Fitting a nanobody to a bacterial stress protein domain

How does a binder satisfy exposed backbone, charged side chains and oily surface all at once? That is the problem posed by this site on a general stress protein 17M-like domain-containing protein from Chloroflexota, where a strand lies among helices and loops. Every structure we discuss, and every gain, loss or tie, is a computational estimate rather than a measurement.

Here is the target: MSTYQNPNPQQTPIVAGVFQSENQAKVAVDELRKHNFAHDQIGVAIPEKSQVDSLSQDFMKLGVPQQQASYYESEFNSGHIVVSVRPDGREGEAEHILRDSGGYDQGEKKMGEEPPMKNEGER

Here is the starting nanobody: EVQLVESGGGLVQPGGSLRLSCAASGFTFSGYQMSWVRQAPGKGLEWVATIYQSGYIKDYVDSVKGRFTISRDNAKKSLYLQMNSLRAEDTAVYYCAKELRPDGEIDYRGQGTLVTVSS

Predicted starting complex, target first:
């Protein structure tokens, strides 16, 4: 009988969203909890003016690649909030909740609300 | 070195109240989400509550909602848990914990303070 290990963070990478306000971040946290993501699957990084911060190191400790971790640190240092989730196999659901709550992410941008069609007159 | 020192536990009757305190040092306290976790005799750790950096966002395990209030004072580097309407099942050693920011896993915890709820 092989021992099933808890998913290593490297096998179930962190899913994150960037938020512009604590109110939006709170909505995201509340929705995640409502959909049975446990507290130890949810992190919130809120920038503070006087804090020396290496947020990317925290993400990298959990297996997030350096380039991605640097993006979250850059957004954080710009005054934005990062809500992150250890998805434990529920990556799509976590991402959907974060996006529906107003979050965005560099690597998985929802490009994509198409602008209204301007193609008048072509058939 | 990260240090977390809990206090305020004791013996209390069912329906009573206690206020736990945690003094933090060795890290930038205001930059981290913090939690209380507890361990009842013979049981595993149970998460109780988390408070995020500014104190605006708080979250609780369902069994304590409406009875417990987590709070923090960033200037005093202190975390608190106000426990009201205590029940026998709240008997446990309570630990203050510093969490990792990306997922709420415990990074450090203190030695704990014992709360006993008993007639």
């Amino acid at each position: 009988m092989s021992t099933y290990q808890n998913p290593n963070p490297q096998q179930t990478p962190i899913v994150a969203g960037v938020f512009q306000s604590e109110n939006q971040a709170k909505v995201a946290v509340d929705e995640l909890r409502k959909h049975n993501f446990a507290h130890d699957q949810i992190g919130v990084a809120i920038p503070e003016k006087s804090q020396v911060d290496s947020l990317s190191q925290d993400f990298m400790k959990l297996g997030v690649p350096q380039q991605q971790a640097s993006y979250y640190e850059s957004e954080f240092n710009s005054g934005h909030i990062v809500v992150s989730v250890r998805p434990d196999g529920r990556e799509g659901e976590a991402e959907h909740i974060l996006r529906d709550s107003g979050g965005y992410d560099q690597g998985e941008k929802k490009m994509g609300e198409e602008p209204p069609m301007k193609n008048e007159g072509e058939r | 070195e990260v240090q977390l020192v809990e206090s305020g536990g004791g013996l209390v009757q069912p329906g009573g109240s206690l206020r736990l305190s945690c003094a933090a040092s060795g890290f930038t306290f205001s930059g981290y989400q913090m939690s209380w976790v507890r361990q009842a005799p013979g049981k595993g750790l149970e998460w109780v509550a988390t408070i995020y950096q500014s104190g605006y966002i708080k979250d609780y395990v369902d069994s304590v909602k409406g009875r417990f209030t987590i709070s923090r004072d960033n200037a005093k580097k202190s975390l608190y848990l106000q426990m009201n309407s205590l029940r026998a099942e709240d008997t446990a050693v309570y630990y203050c914990a510093k969490e990792l920011r990306p997922d709420g896993e415990i990074d450090y915890r203190g030695q704990g303070t014992l709360v006993t709820v008993s007639s």

Numbering runs sequentially along each chain, without an antibody scheme. The binder's first recognition loop, CDR1, reaches target V44 and E48. CDR2 touches V44 and the helix bearing E22 and K26, while CDR3 meets target D58, F59 and L62. All substitutions are in the binder, and each variant builds on the best design so far.

We begin in CDR2, with Y to L at position 52 and Y to Q at position 56. Predicted binding falls far behind that of the starting design. Originally, Y52 rests on target V44, while Y56 lies against target E22, N23 and K26 and hydrogen-bonds to N23. The variant cannot be placed reliably, so its contacts are unknown, and we keep both tyrosines.

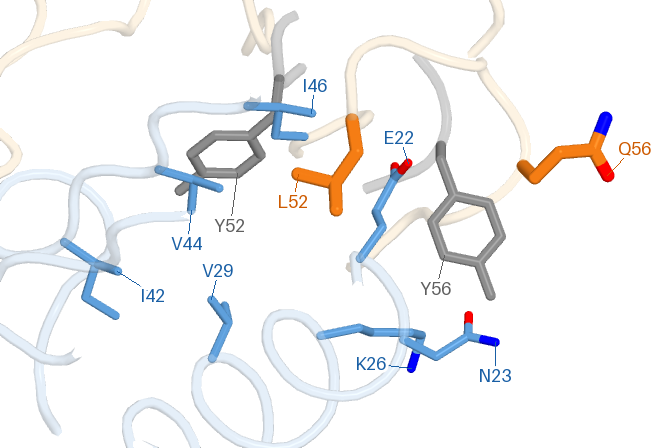
Y to L at position 52 and Y to Q at position 56, with old side chains gray, new ones orange, and target residues including E22, K26 and V44 blue. In every panel, a dashed line is a polar contact in that particular model; a bond that most other predictions lack is treated as absent in the text.

Next come R to V at position 101 and G to S at position 104. Together they weaken the modelled interaction. Valine trades arginine's salt bridge to target D58 for packing against D58, F59 and L62, while position 104 only grazes the target either way. Losing the charge pair may contribute, but the two effects cannot be separated.

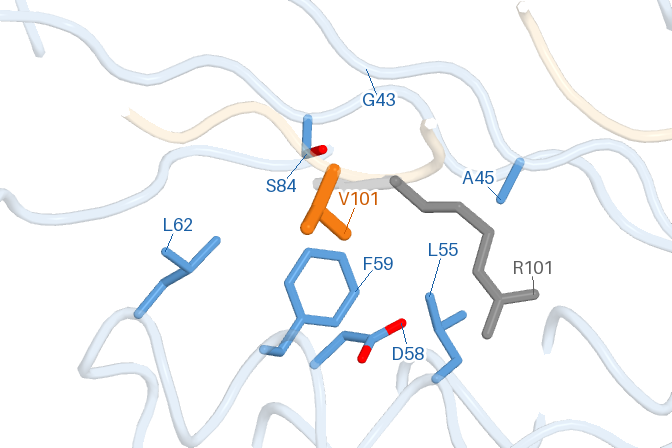
R to V at position 101, beside target D58, F59 and L62.

With Y to P at position 32 and R to G at position 101, binding is expected to decrease. Position 32 has no lasting contact before or after, and glycine offers nothing in place of the salt bridge to target D58. Either substitution could also alter a loop's shape.

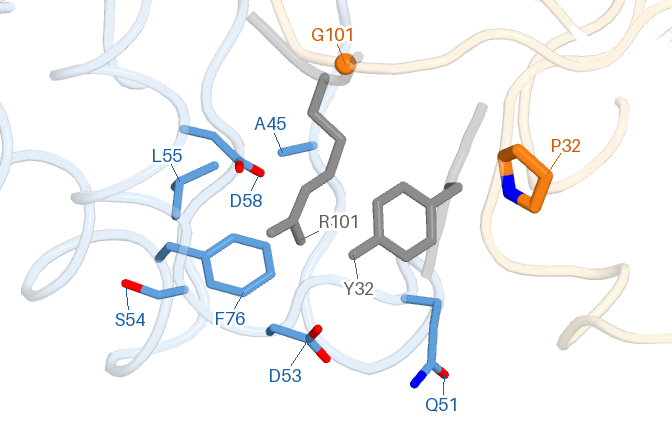
Y to P at position 32 and R to G at position 101, near target Q51, D53 and D58.

Now take Y to F at position 52 alone. The prediction is far worse than for the starting design. Phenylalanine keeps the ring that lies on target V44 and lacks only the hydroxyl, yet no dependable binding arrangement emerges. The hydroxyl appears important, though the contacts do not reveal why.

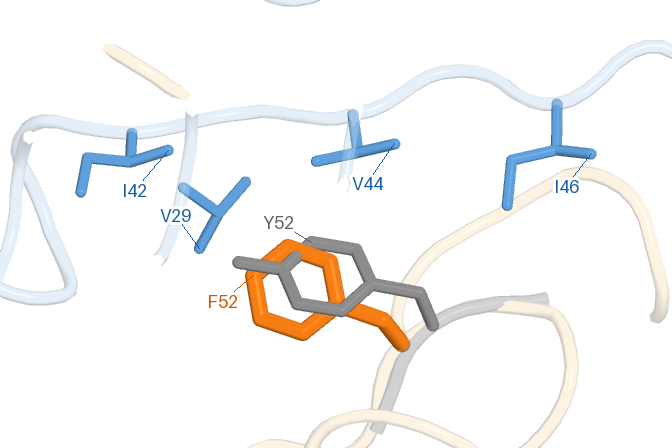
Y to F at position 52, with target V29, I42, V44 and I46.

The binder carrying Y to E at position 56 and R to G at position 101 shows a large loss of predicted affinity. Glutamate merely brushes target K26, binder I57 leaves target A25, and the salt bridge to D58 disappears. A negative charge near target E22 is plausibly a poor replacement for a ring.

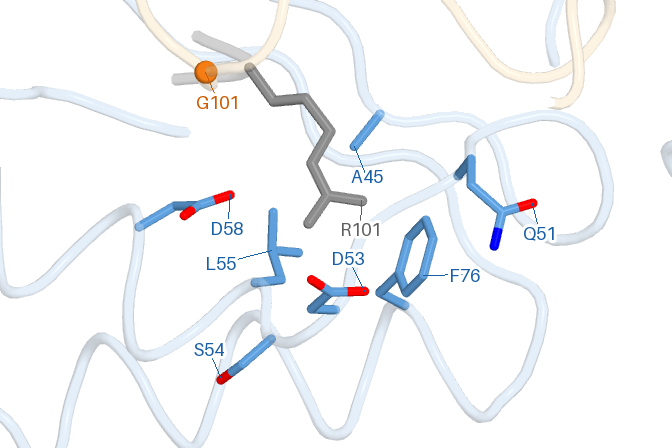
R to G at position 101, near target L55 and D58.

Computed binding after Q to L at position 33 is weaker. Glutamine hydrogen-bonds to the backbone of target V44, which leucine's side chain cannot do. Leucine instead nestles against V44 and I46, and the binder shifts, gaining a salt bridge to target K26 but pulling its Y52 off V44. The backbone bond may help hold the binder in register.

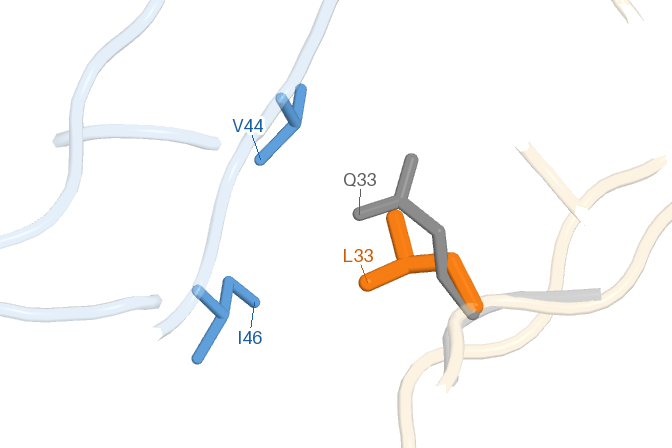
Q to L at position 33, by target V44 and I46, with the old binder laid onto the new pose.

We turn to Y to I at position 52 with D to E at position 103. Predicted binding trails that of the starting design. Isoleucine retains contact with target V44 and adds I46, while glutamate touches target L62 just as aspartate does. These contacts do not explain the decline.

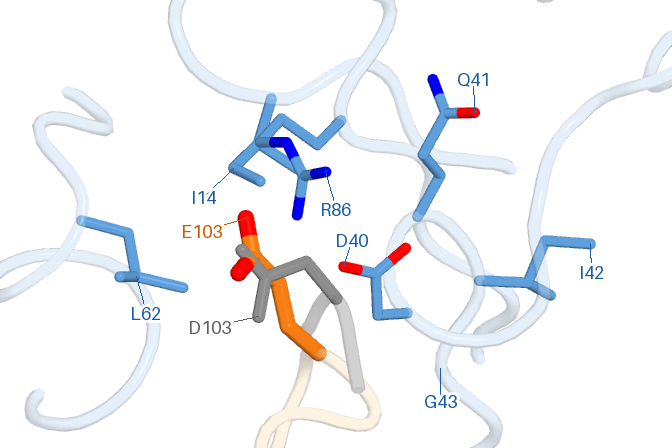
D to E at position 103, among target Q41, L62 and R86.

On its own, Y to H at position 56 makes the modelled interaction weaker. Where tyrosine covers target E22, N23 and K26, histidine only skims E22, and binder I57 loses target A25. A smaller, more polar ring seems less able to cover this helix. The starting sequence remains the best design so far.

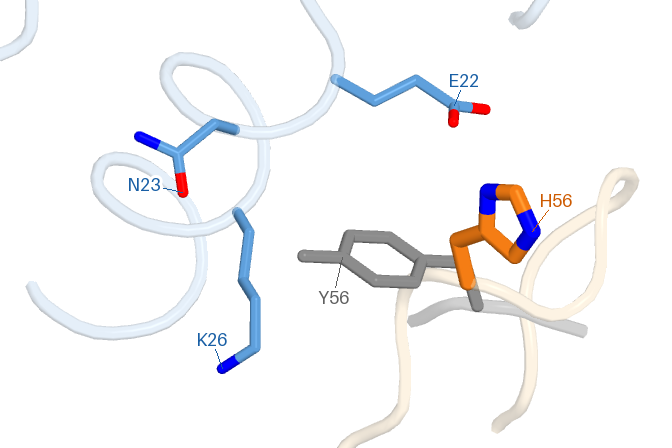
Y to H at position 56, facing target E22, N23 and K26.

With D to T at position 103, binding is expected to increase. Aspartate lies against target L62, whereas threonine settles among target Q41, S84, V85 and R86. Next door, binder G104 gains backbone-to-backbone hydrogen bonds with target D40 and I42. A neutral side chain is probably easier to bury, letting the loop approach the strand. We carry T103 forward.

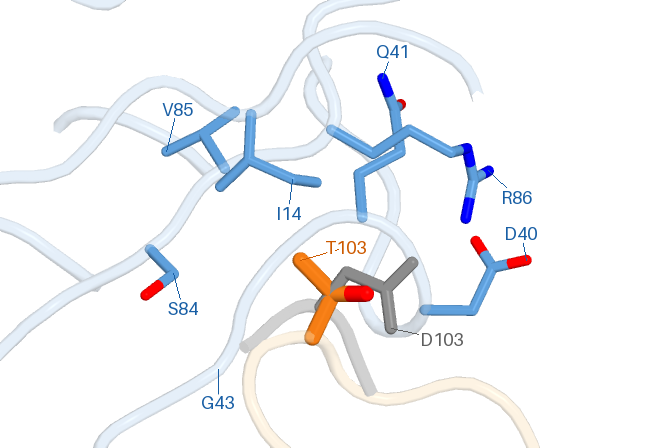
D to T at position 103, among target Q41, S84, V85 and R86.

Consider Q to M at position 53 with G to K at position 104. Against the best design so far, the prediction is far worse. Beforehand, Q53 bonds to the backbone of target V44 and touches I46, while G104 pairs with target D40 and I42. Afterwards, there is no trustworthy placement. Methionine lacks glutamine's amide and lysine may crowd the strand, so either could be responsible.

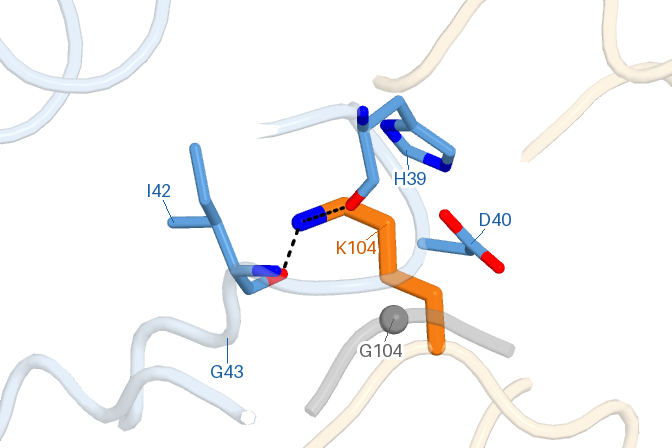
G to K at position 104, near target H39, D40 and I42.

The binder carrying S to T at position 54 and Y to F at position 56 gains predicted affinity. Threonine preserves serine's hydrogen bond to target E22 and adds packing against it. Phenylalanine gives up the bond to target N23 but covers E22, N23 and K26. Elsewhere, binder T28 gains a bond to the backbone of target Q51. We keep both substitutions.

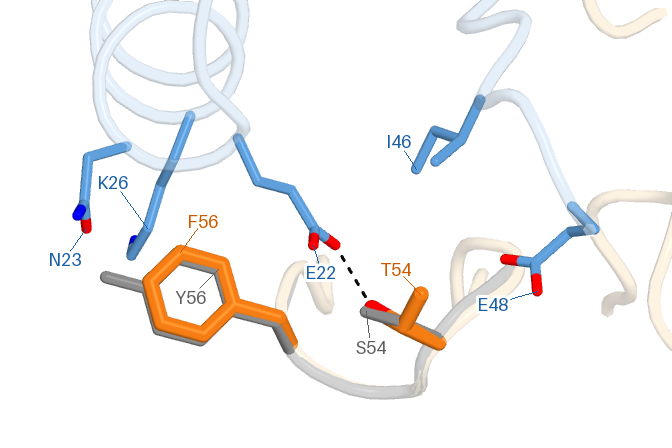
S to T at position 54 and Y to F at position 56, facing target E22, N23 and K26.

Computed binding after F to Y at position 56 is about the same. The hydrogen bond to target N23 returns, while binder T28 loses its bond to Q51. This suggests that the hydroxyl is optional here and that T54 supplies most of the preceding gain. We continue with F56.

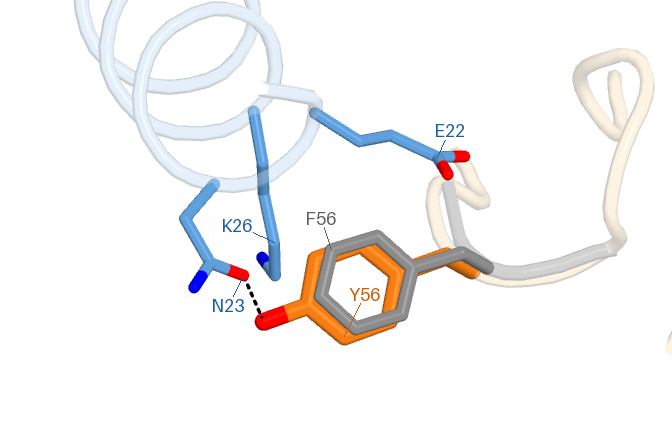
F to Y at position 56, against target E22, N23 and K26.

Next we pair T to S at position 28 with P to L at position 102. Predicted binding surpasses that of the best design so far. Position 28 exchanges target Q51 and V52 for a hydrogen bond to E48. Leucine, like proline, covers target D58, F59 and L62, and its backbone bonds to S84. Binder R101 and T103 shed some packing but gain backbone bonds, R101 with target V44 and T103 with Q41 and I42. Removing proline's constraint may help this pairing, although neither substitution is tested alone. Both go forward.

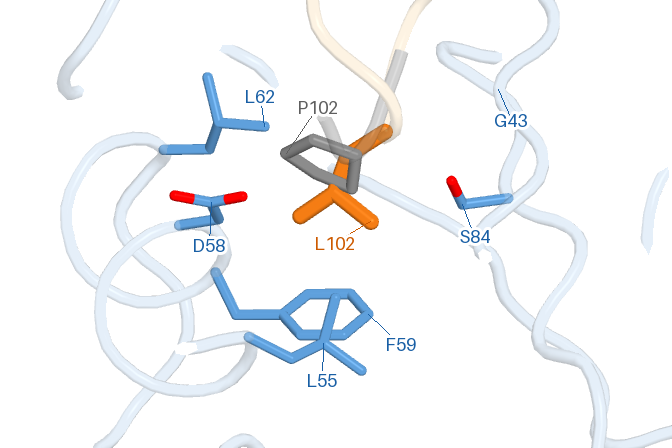
P to L at position 102, beside target D58, F59, L62 and S84.

Combining Q to P at position 33 with R to L at position 101 leaves the modelled interaction essentially unchanged. Proline forfeits glutamine's bonds to the target backbone at I42 and V44. Leucine replaces arginine's polar contacts with packing on target A45, V52 and L55, while binder T50 and E99 gain bonds to target H39. Gains apparently offset losses, and neither substitution is kept.

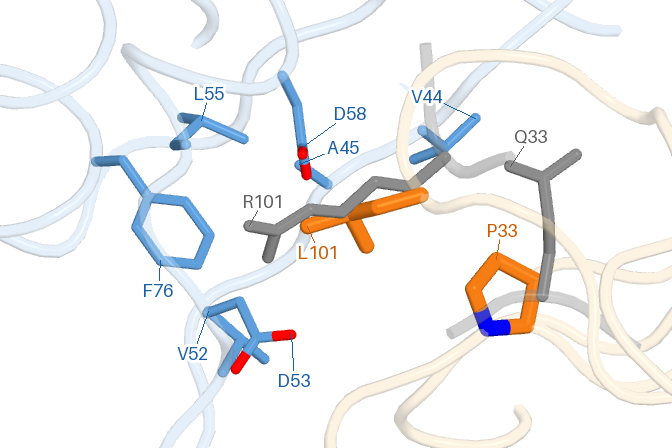
Q to P at position 33 and R to L at position 101, with target V44, A45, V52 and L55.

With S to N at position 30 and I to W at position 106, binding is expected to decrease. Asparagine loses serine's hydrogen bond to target E48, and binder S28 lets go of E48 too. Position 106 makes no persistent contact either way, so the lost bonds offer the more visible explanation, though tryptophan could act indirectly.

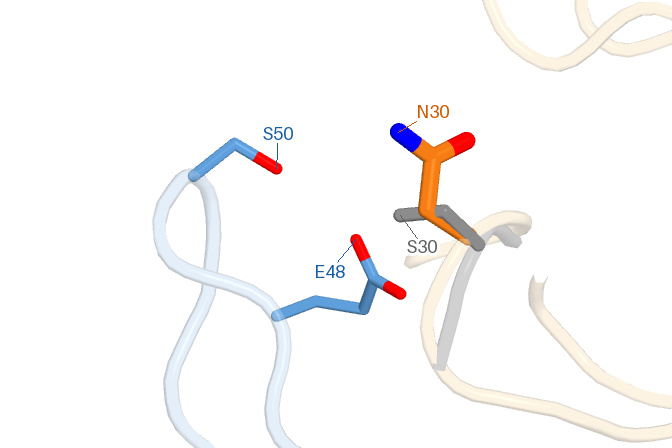
S to N at position 30, near target E48 and S50.

Now take R to L at position 101 with D to E at position 107. The prediction is worse than for the best design so far. Leucine keeps the backbone bond to target V44 and touches A45 and V52, but loses the D58 salt bridge and bonds to the target backbone at D53 and S54. Binder S28 also releases target E48, while position 107 has no stable contact in either form. Here the new packing seems insufficient compensation.

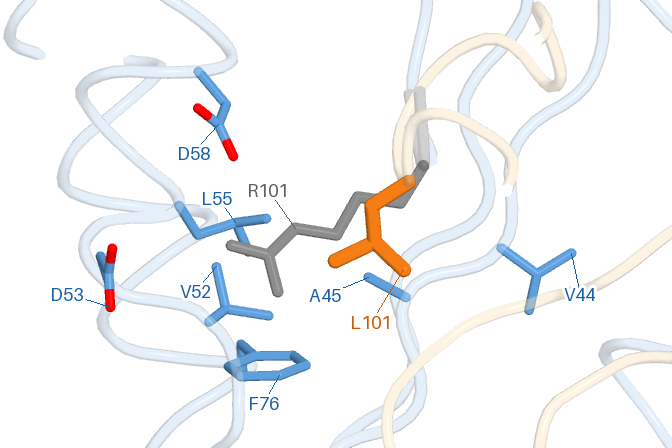
R to L at position 101, among target V44, A45, V52 and D58.

The best design overall carries S28, T54, F56, L102 and T103. It is predicted to bind far better than the start, with a confidently modelled interface.

Here is its sequence: EVQLVESGGGLVQPGGSLRLSCAASGFSFSGYQMSWVRQAPGKGLEWVATIYQTGFIKDYVDSVKGRFTISRDNAKKSLYLQMNSLRAEDTAVYYCAKELRLTGEIDYRGQGTLVTVSS

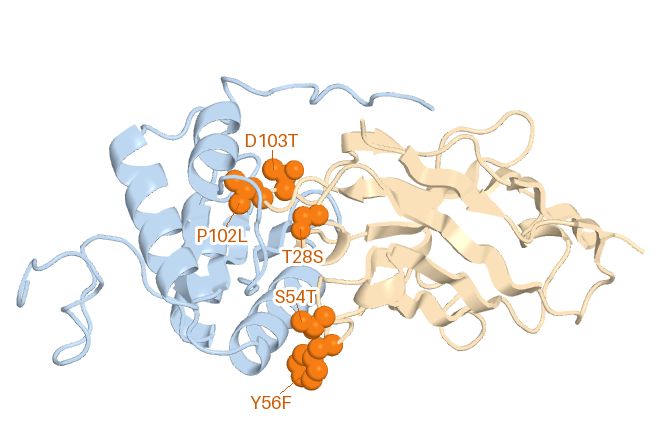
The whole final complex, with the target pale blue, the binder pale orange, and side chains that differ from the start as orange spheres.

So what does this target want? The predictions favor a CDR3 that pairs its backbone with target Q41, I42 and V44, with neutral threonine at binder position 103, glycine at 104, and leucine at 102 over target F59 and L62. Around that core they favor binder glutamines at 33 and 53 bonding to the strand, tyrosine at 52, and either phenylalanine or tyrosine at 56 across the helix. Small hydroxyl side chains suit the target's glutamates, with serines at 28 and 30 facing E48 and threonine at 54 facing E22. Arginine at 101 suits target D58, although leucine holds level when accompanied by proline at 33.

The clearest things to avoid in the binder are phenylalanine at 52, histidine at 56, leucine at 33 and aspartate at 103. The predictions also discourage bulk at 104 and an acid at 56, though that evidence comes only from paired substitutions.